Client: Here are the two sequences.

Target, a MADF domain from Neoptera: MNWSDEQTISFIEMYRDRSLLWDPTNSLYKNKNRRHDGLMEIAISFGMEKFDVEKKTKNLQSQFAREKKKEKESGGDEPVGFSRLQL

Starting design, a 92-residue minibinder: DDDDSDDDEKSILRNLIAVLMGYLLLMQAIGNLIYIIRKAIKKLKKAKTKEEKKKIIKKAKKLIKKAIKETIKDKKDLMKAIKKYLKKVKKN

The predicted pose of the binder on its target:
């Protein structure tokens, strides 16, 4: 799982382009079959399982939260953003 | 002082990743706020008594206040990420 930065950018862009995966106002947001199809498109593109797409998204969110913490001496707050990207 | 162009390029890409993640989180926060408002409106349409309506409004106000705070935080985080990215991209 050592992705280049270019591969990581490509992954985020594919996820962003599929707003049904992250935008609660998308009419297909709760559509199980369409969510499956969107995740599978990404999974096939990256040679991974659908579960690993969801895991990678969570990992990226955690990395972003950790980087914000480094910039502050501490805000000391717990990272509560994990559920915001809802796979 | 200045690194290899390879190291500068890696730093630029990592800052771009942070911008993309910040953007996605902000867009989701905005969507969540809209969703909360829509859900409250639906509940109010179904409410039959003044007391039910008061309960729904009170809960919605609490949820909206929290969602606004998250949106403001995500906006700040995105703006910081953008500033860092532009600093790295700025050549001379």
């Amino acid at each position: 799982m050592n992705w280049s930065d270019e591969q990581t950018i490509s992954f985020i862009e594919m996820y962003r382009d599929r707003s049904l995966l992250w935008d609660p106002t998308n009419s297909l947001y709760k559509n199980k079959n369409r969510r499956h199809d969107g995740l599978m498109e990404i999974a096939i593109s990256f040679g991974m399982e659908k579960f690993d797409v969801e895991k990678k998204t969570k990992n990226l969110q955690s990395q972003f939260a950790r980087e914000k913490k480094k910039e502050k001496e501490s805000g000391g707050d717990e990272p509560v953003g994990f559920s915001r990207l809802q796979l | 002082d200045d690194d290899d162009s390879d190291d500068d390029e890696k730093s630029i890409l990592r800052n771009l990743i942070a911008v993309l993640m910040g953007y996605l989180l902000l867009m989701q926060a905005i969507g969540n706020l809209i969703y909360i408002i829509r859900k409250a409106i639906k509940k109010l349409k179904k409410a039959k008594t003044k007391e039910e309506k008061k309960k729904i409004i009170k809960k919605a106000k609490k949820l909206i206040k929290k969602a606004i705070k998250e949106t403001i935080k995500d906006k700040k985080d995105l703006m910081k990420a953008i500033k860092k990215y532009l600093k790295k991209v700025k050549k001379n």

Where do they meet?

Consultant: The binder's first helix lies across the target's helical residues D5, I9, I12, R16, W22, Q61 and F64 and reaches the target loop around P24. Its second helix passes target K68 and E71. All structures and outcomes here are computed predictions about the interface, not measurements. Each mutant is compared with the parent, the best design so far.

Client: Binder L24 rests against target Y15, R16 and W22. Is L24E predicted to be the better binder?

Consultant: No, predicted far worse, with no reliable placement on the target. Although target R16 offers a positive charge, burying a carboxylate beside aromatic rings probably costs too much.

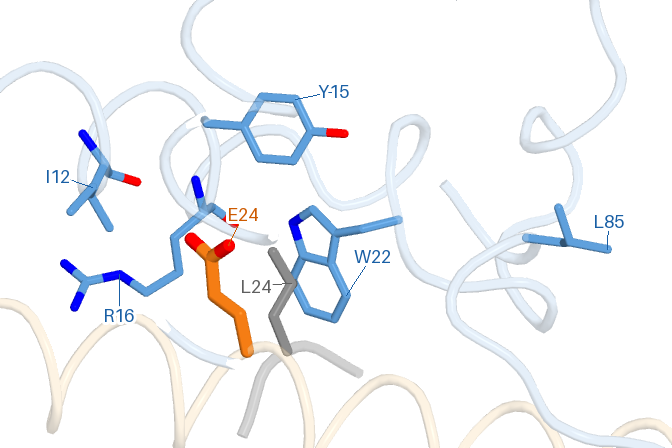
L24E beside target Y15, R16 and W22, with the old side chain gray, the new one orange and target residues blue. In every panel, a dashed line is a polar contact in that particular model; the text follows the consensus of the predictions, so the two can differ.

Client: Binder L25 contacts target Q61 and F64, while binder G31 grazes target D23, P24 and T25. Is L25W with G31S a stronger binder in the model?

Consultant: No, predicted weaker. The tryptophan keeps target Q61 but trades F64 for F82, and the serine hydrogen-bonds to target D23. The second helix loses its packing on target K68 and salt bridge to target E71. Extra bulk may disturb the fit, though either edit could be responsible.

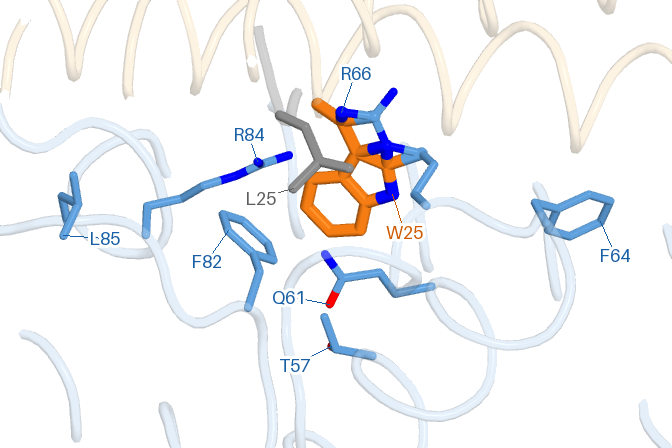
L25W near target Q61, F64 and F82.

Client: At those same positions, are L25Q and G31D expected to make the binder stickier?

Consultant: No, predicted far less sticky, and no convincing complex forms. Glutamine puts a polar group by target F64, and aspartate brings a negative charge toward target D23. Either could hurt.

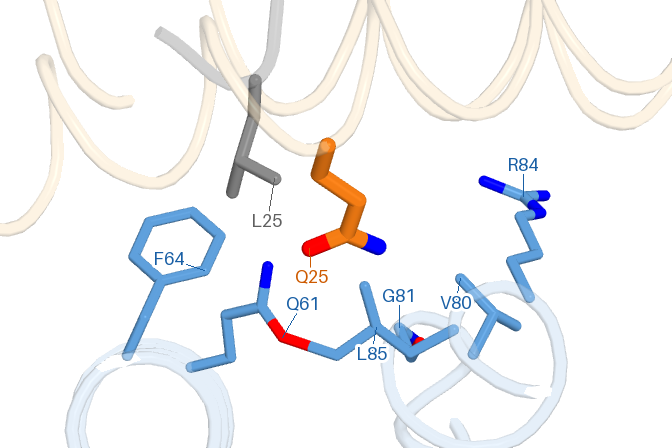
L25Q near target Q61 and F64.

Client: Binder L13 lies on target D5, E6 and I9. True or false: L13Q is predicted to bind less tightly.

Consultant: True, it is predicted to bind less tightly. Glutamine holds only target D5, suggesting that leucine's nonpolar cover over target I9 matters.

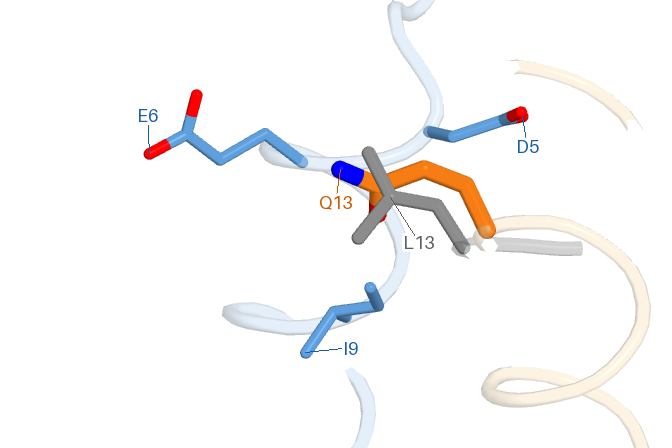
L13Q beside target D5, E6 and I9.

Client: Binder N32 only brushes target P24. What does N32E do to predicted binding strength?

Consultant: Predicted strength decreases. The glutamate meets target L85, and binder L20 gains target I12 while binder L24 loses target Y15. A charge beside a leucine may be unwelcome, but these contacts give no clear explanation.

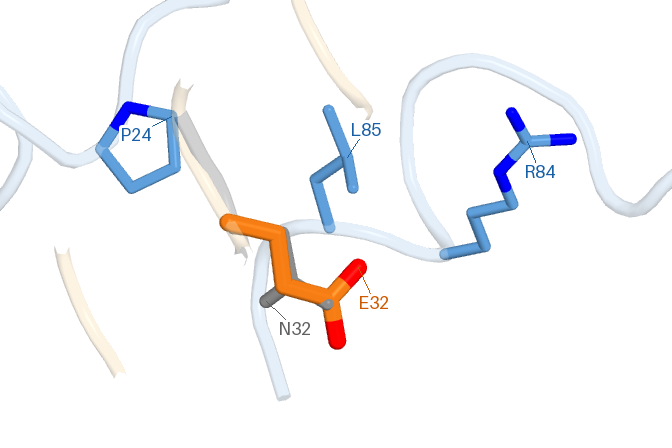
N32E near target P24, R84 and L85.

Client: Back to binder L13, over target D5, E6 and I9. Is L13I enhancing, neutral or detrimental for predicted affinity?

Consultant: Strongly detrimental in the prediction, leaving no dependable pose. Isoleucine is as greasy as leucine but branches next to the backbone. Taken with the glutamine result, this suggests that shape matters here as well as hydrophobicity.

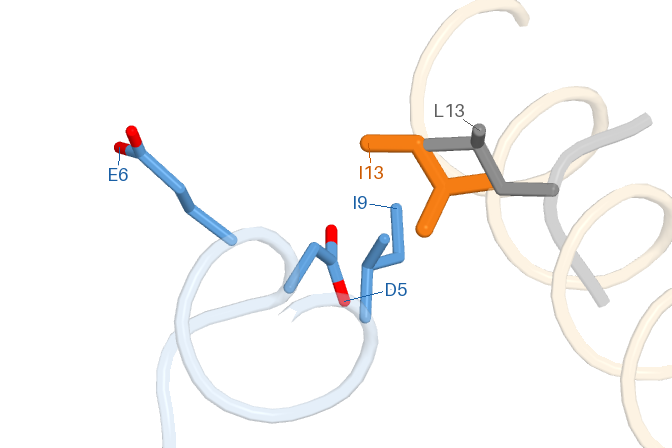
L13I beside target D5, E6 and I9.

Client: Binder Q28 hydrogen-bonds to the backbone of target W22 and contacts target W22 and R84. Pair Q28W with L25F, at the leucine on target Q61 and F64. Is that predicted to be the better binder?

Consultant: No, predicted far worse, and its position on the target is uncertain. The rings may crowd the interface, and glutamine's hydrogen-bonding amide is gone. Their effects can't be separated.

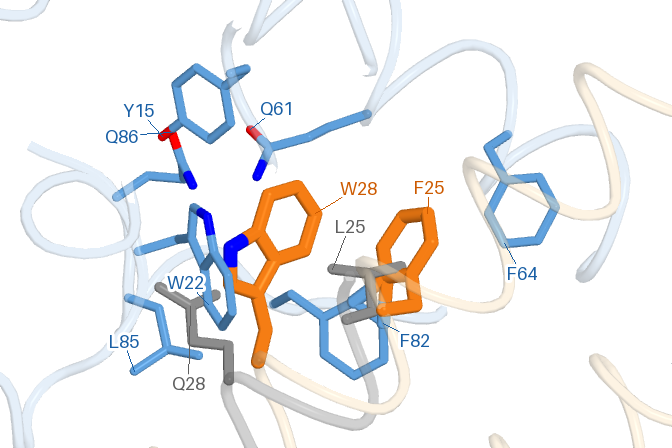
Q28W and L25F near target W22, Q61 and F64.

Client: Binder Y35 leans on target P24 and hydrogen-bonds to target K30. Is Y35G predicted to be stronger than the parent?

Consultant: No, predicted much weaker. Glycine merely skims target T25, and binder Q28 loses target R84. Removing the side chain probably loosens the hold on this loop, and glycine also tends to destabilize helices.

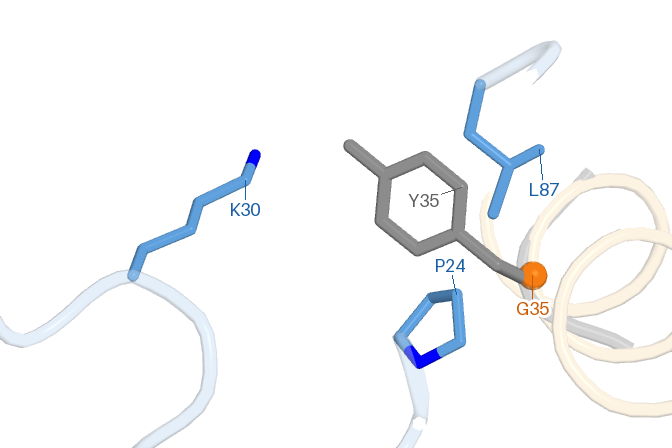
Y35G near target P24, K30 and L87.

Client: Binder K73 forms a salt bridge with target D77 but sits near the like charge of target K68. Does K73W make the binder stickier in the model?

Consultant: No, predicted far less sticky, without a trustworthy pose. Losing the salt bridge and fitting a large ring among charges may outweigh any relief from repulsion.

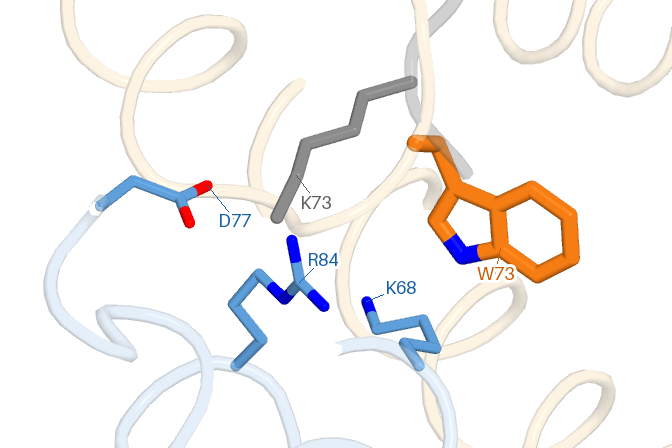
K73W laid onto the parent's pose, near target K68, D77 and R84.

Client: Now L24I, at the leucine against target Y15, R16 and W22, with K84D, at a lysine salt-bridged to target E71. True or false: this mutant is predicted to bind less tightly.

Consultant: False; it is predicted to bind more tightly and becomes the parent. Isoleucine keeps the same partners, while the aspartate has no lasting target contact. Binder L20 moves from target I9 to I12, binder Q28 loses target R84, and binder Y35 stops packing on target P24. Isoleucine may seat the helix better, but neither edit can be credited alone.

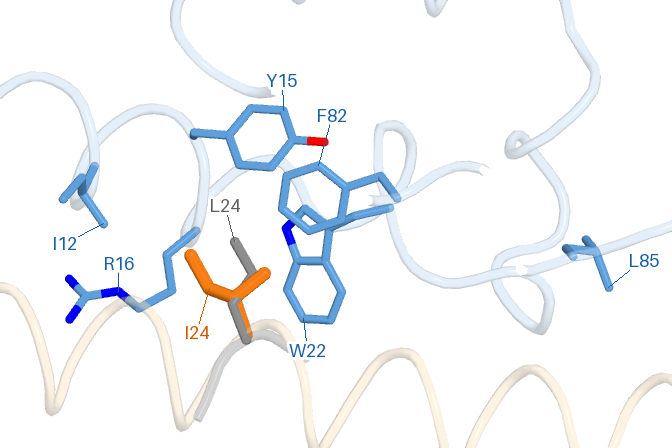
L24I beside target Y15, R16 and W22.

Client: In this parent, binder K80 pairs with target E71 and lies close to target K68. How does K80N affect predicted binding strength?

Consultant: Predicted strength increases, so K80N joins L24I and K84D in the parent. Asparagine hardly reaches either residue, and binder Y35 regains target P24. Easing repulsion from target K68 may be worth more than the salt bridge, even though binder D84 now sits near the like charge of target E71.

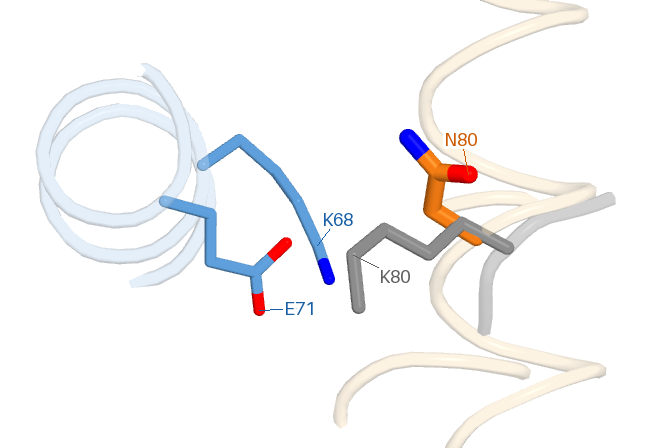
K80N near target K68 and E71.

Client: Binder M21 nestles among target I12, L60, Q61 and F64, and binder I24 against target Y15, R16 and W22. How would you classify the predicted effect of M21I with I24L?

Consultant: Detrimental to predicted affinity. The new isoleucine loses target Q61, and the restored leucine trades target Y15 for F82. Methionine's flexible reach may suit this hollow, but the reversion could also explain the drop.

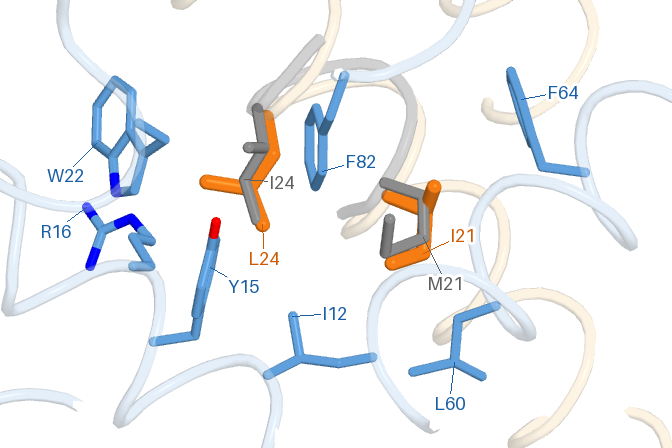
M21I and I24L among target I12, Y15, W22, L60 and F64.

Client: Binder L16 touches target I9, and binder E70 grazes target F82. Is L16A with E70Y predicted to be the better binder?

Consultant: No, predicted comparable, so the parent stays. Alanine nearly lets go of target I9, while tyrosine settles against target R84. Both contacts may be minor, or the loss and gain may cancel.

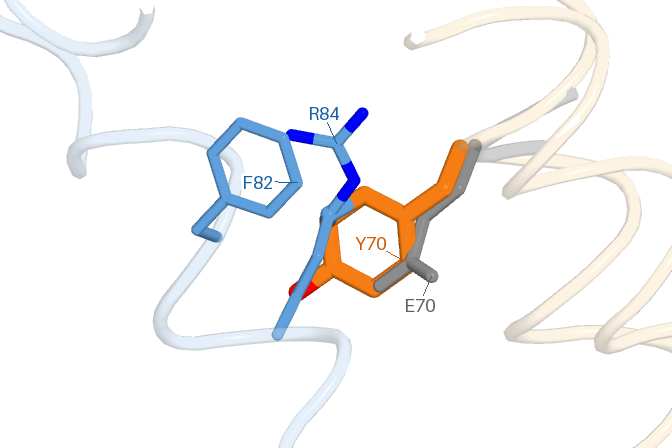
E70Y near target F82 and R84.

Client: Binder K10 just reaches target D5, and binder Q28 still contacts target W22 and bonds to its backbone. Is K10R with Q28E stronger in the model?

Consultant: No, predicted much weaker. Arginine stays marginal, and glutamate only brushes target W22, P24, Q61 and R84. The hydrogen bond disappears, as charged glutamate cannot donate one to a backbone carbonyl. That makes Q28E the likelier cause, although it isn't tested alone.

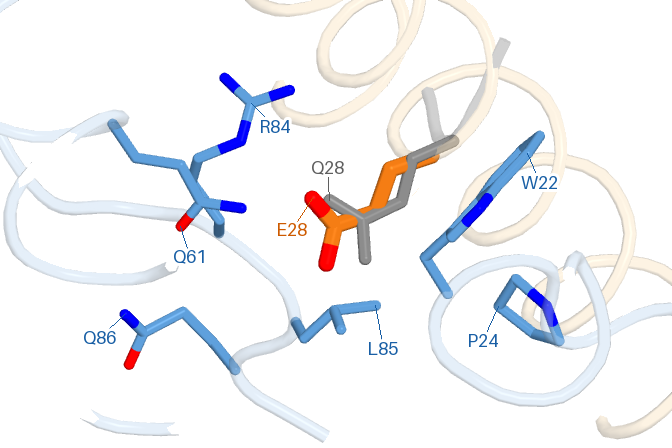
Q28E near target W22, P24, Q61 and R84.

Client: Binder K66 has no consistent target contact. Is K66I expected to make the binder stickier?

Consultant: No, predicted about equally sticky, and it isn't kept. Isoleucine finds no steady partner either, so this position probably lies outside the working interface.

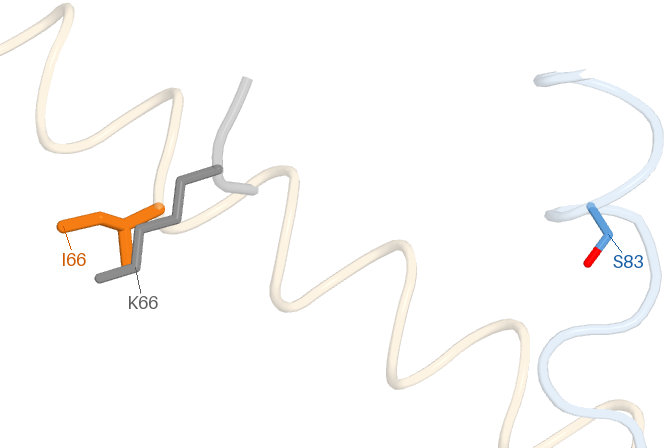
K66I with target S83.

Client: Binder D77 rests on target F64 and K68, and binder N80 skims target K68 and E71. True or false: D77N with N80R is predicted to bind less tightly.

Consultant: False; predicted binding is roughly equal, and the parent stands. Asparagine keeps the same packing, and arginine hydrogen-bonds to the backbone of target K68. That bond might offset the returning positive charge, so this position may care about more than charge alone.

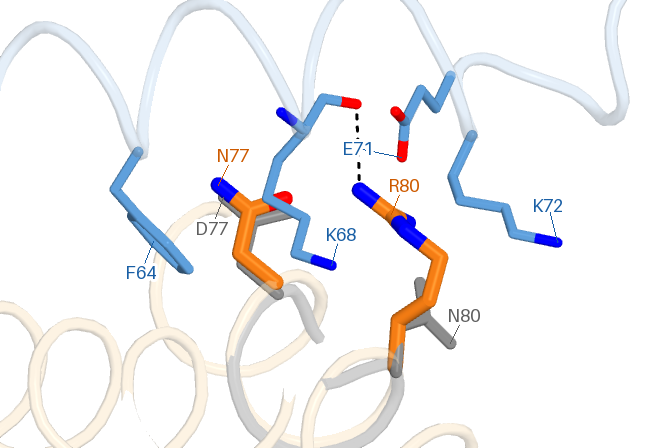
D77N and N80R near target F64, K68 and E71.

Client: Take binder L25, on target Q61 and F64, and binder G31, beside target D23, P24 and T25. What do L25K and G31T do to predicted binding strength?

Consultant: Predicted strength falls sharply, and the binder shifts. Lysine makes no stable target contact, while threonine presses on target D23. Binder R38 gains target T25, and binder Y35 loses its bond to target K30. Losing the nonpolar contact with target F64 or crowding the loop could each be to blame.

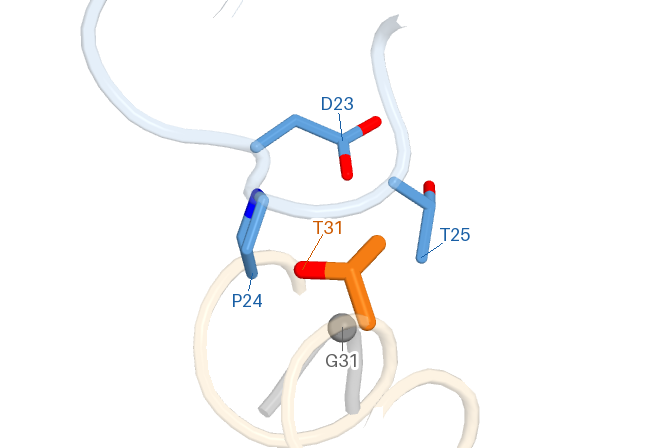
G31T beside target D23, P24 and T25.

Client: Binder Y35 currently contacts target P24 and L87 and hydrogen-bonds to target K30. Is Y35N enhancing, neutral or detrimental in the prediction?

Consultant: Neutral for predicted affinity, so tyrosine stays. Asparagine packs on target P24 and hydrogen-bonds to its backbone, while binder K39 comes near the like charge of target K30. Set against glycine in the earlier parent, this suggests that the position needs a side chain engaging the loop, though not necessarily a ring.

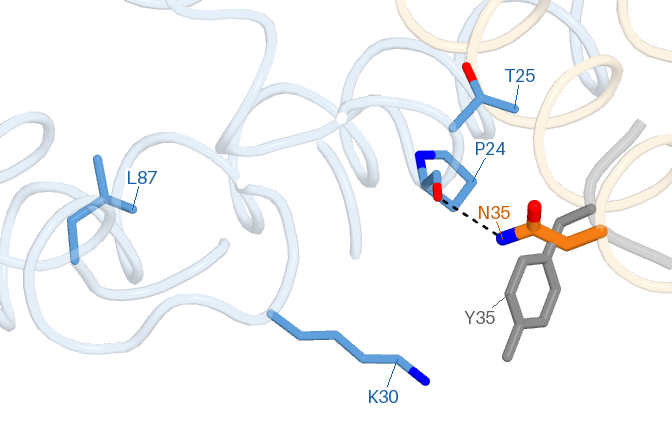
Y35N near target P24, T25, K30 and L87.

Client: Which design comes out best overall?

Consultant: The one carrying L24I, K80N and K84D. It is predicted to bind far better than the starting design, with a confidently modelled interface.

Final design: DDDDSDDDEKSILRNLIAVLMGYILLMQAIGNLIYIIRKAIKKLKKAKTKEEKKKIIKKAKKLIKKAIKETIKDKKDLMNAIKDYLKKVKKN

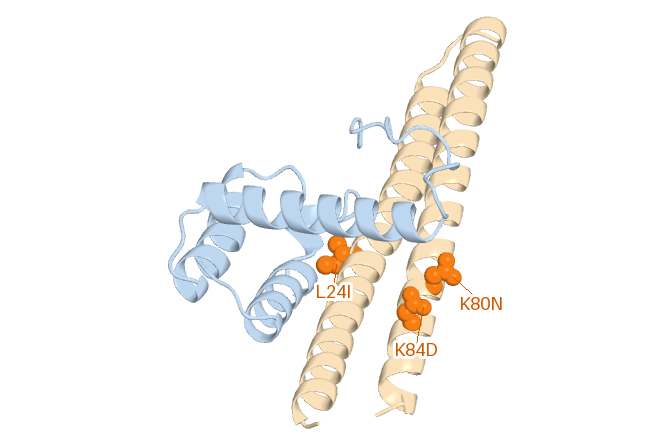
The whole final complex, with the target pale blue, the binder pale orange and side chains that differ from the start as orange spheres.

Client: So what does this target want from a binder?

Consultant: The predictions favor a closely fitted, nonpolar face on the first helix. On the binder, that means leucine at 13 over target I9, methionine at 21 among target I12, L60 and F64, an aliphatic residue such as isoleucine at 24 against target Y15 and W22, and leucine at 25 on target F64. They also favor glutamine at 28 for the target W22 backbone, glycine at 31 beside the loop, and tyrosine or asparagine at 35 by target P24. The evidence for binder positions 21, 25, 28 and 31, and for isoleucine over leucine at 24, comes from paired edits.

On the binder's second helix, the predictions favor lysine over tryptophan at 73, facing target D77, and asparagine over lysine at 80, near target K68. Salt bridges to target E71 appear dispensable. They argue against burying charge in the nonpolar face, adding large rings at its center, placing glutamate at binder 32 or glycine at binder 35, and assuming that leucine and isoleucine are interchangeable.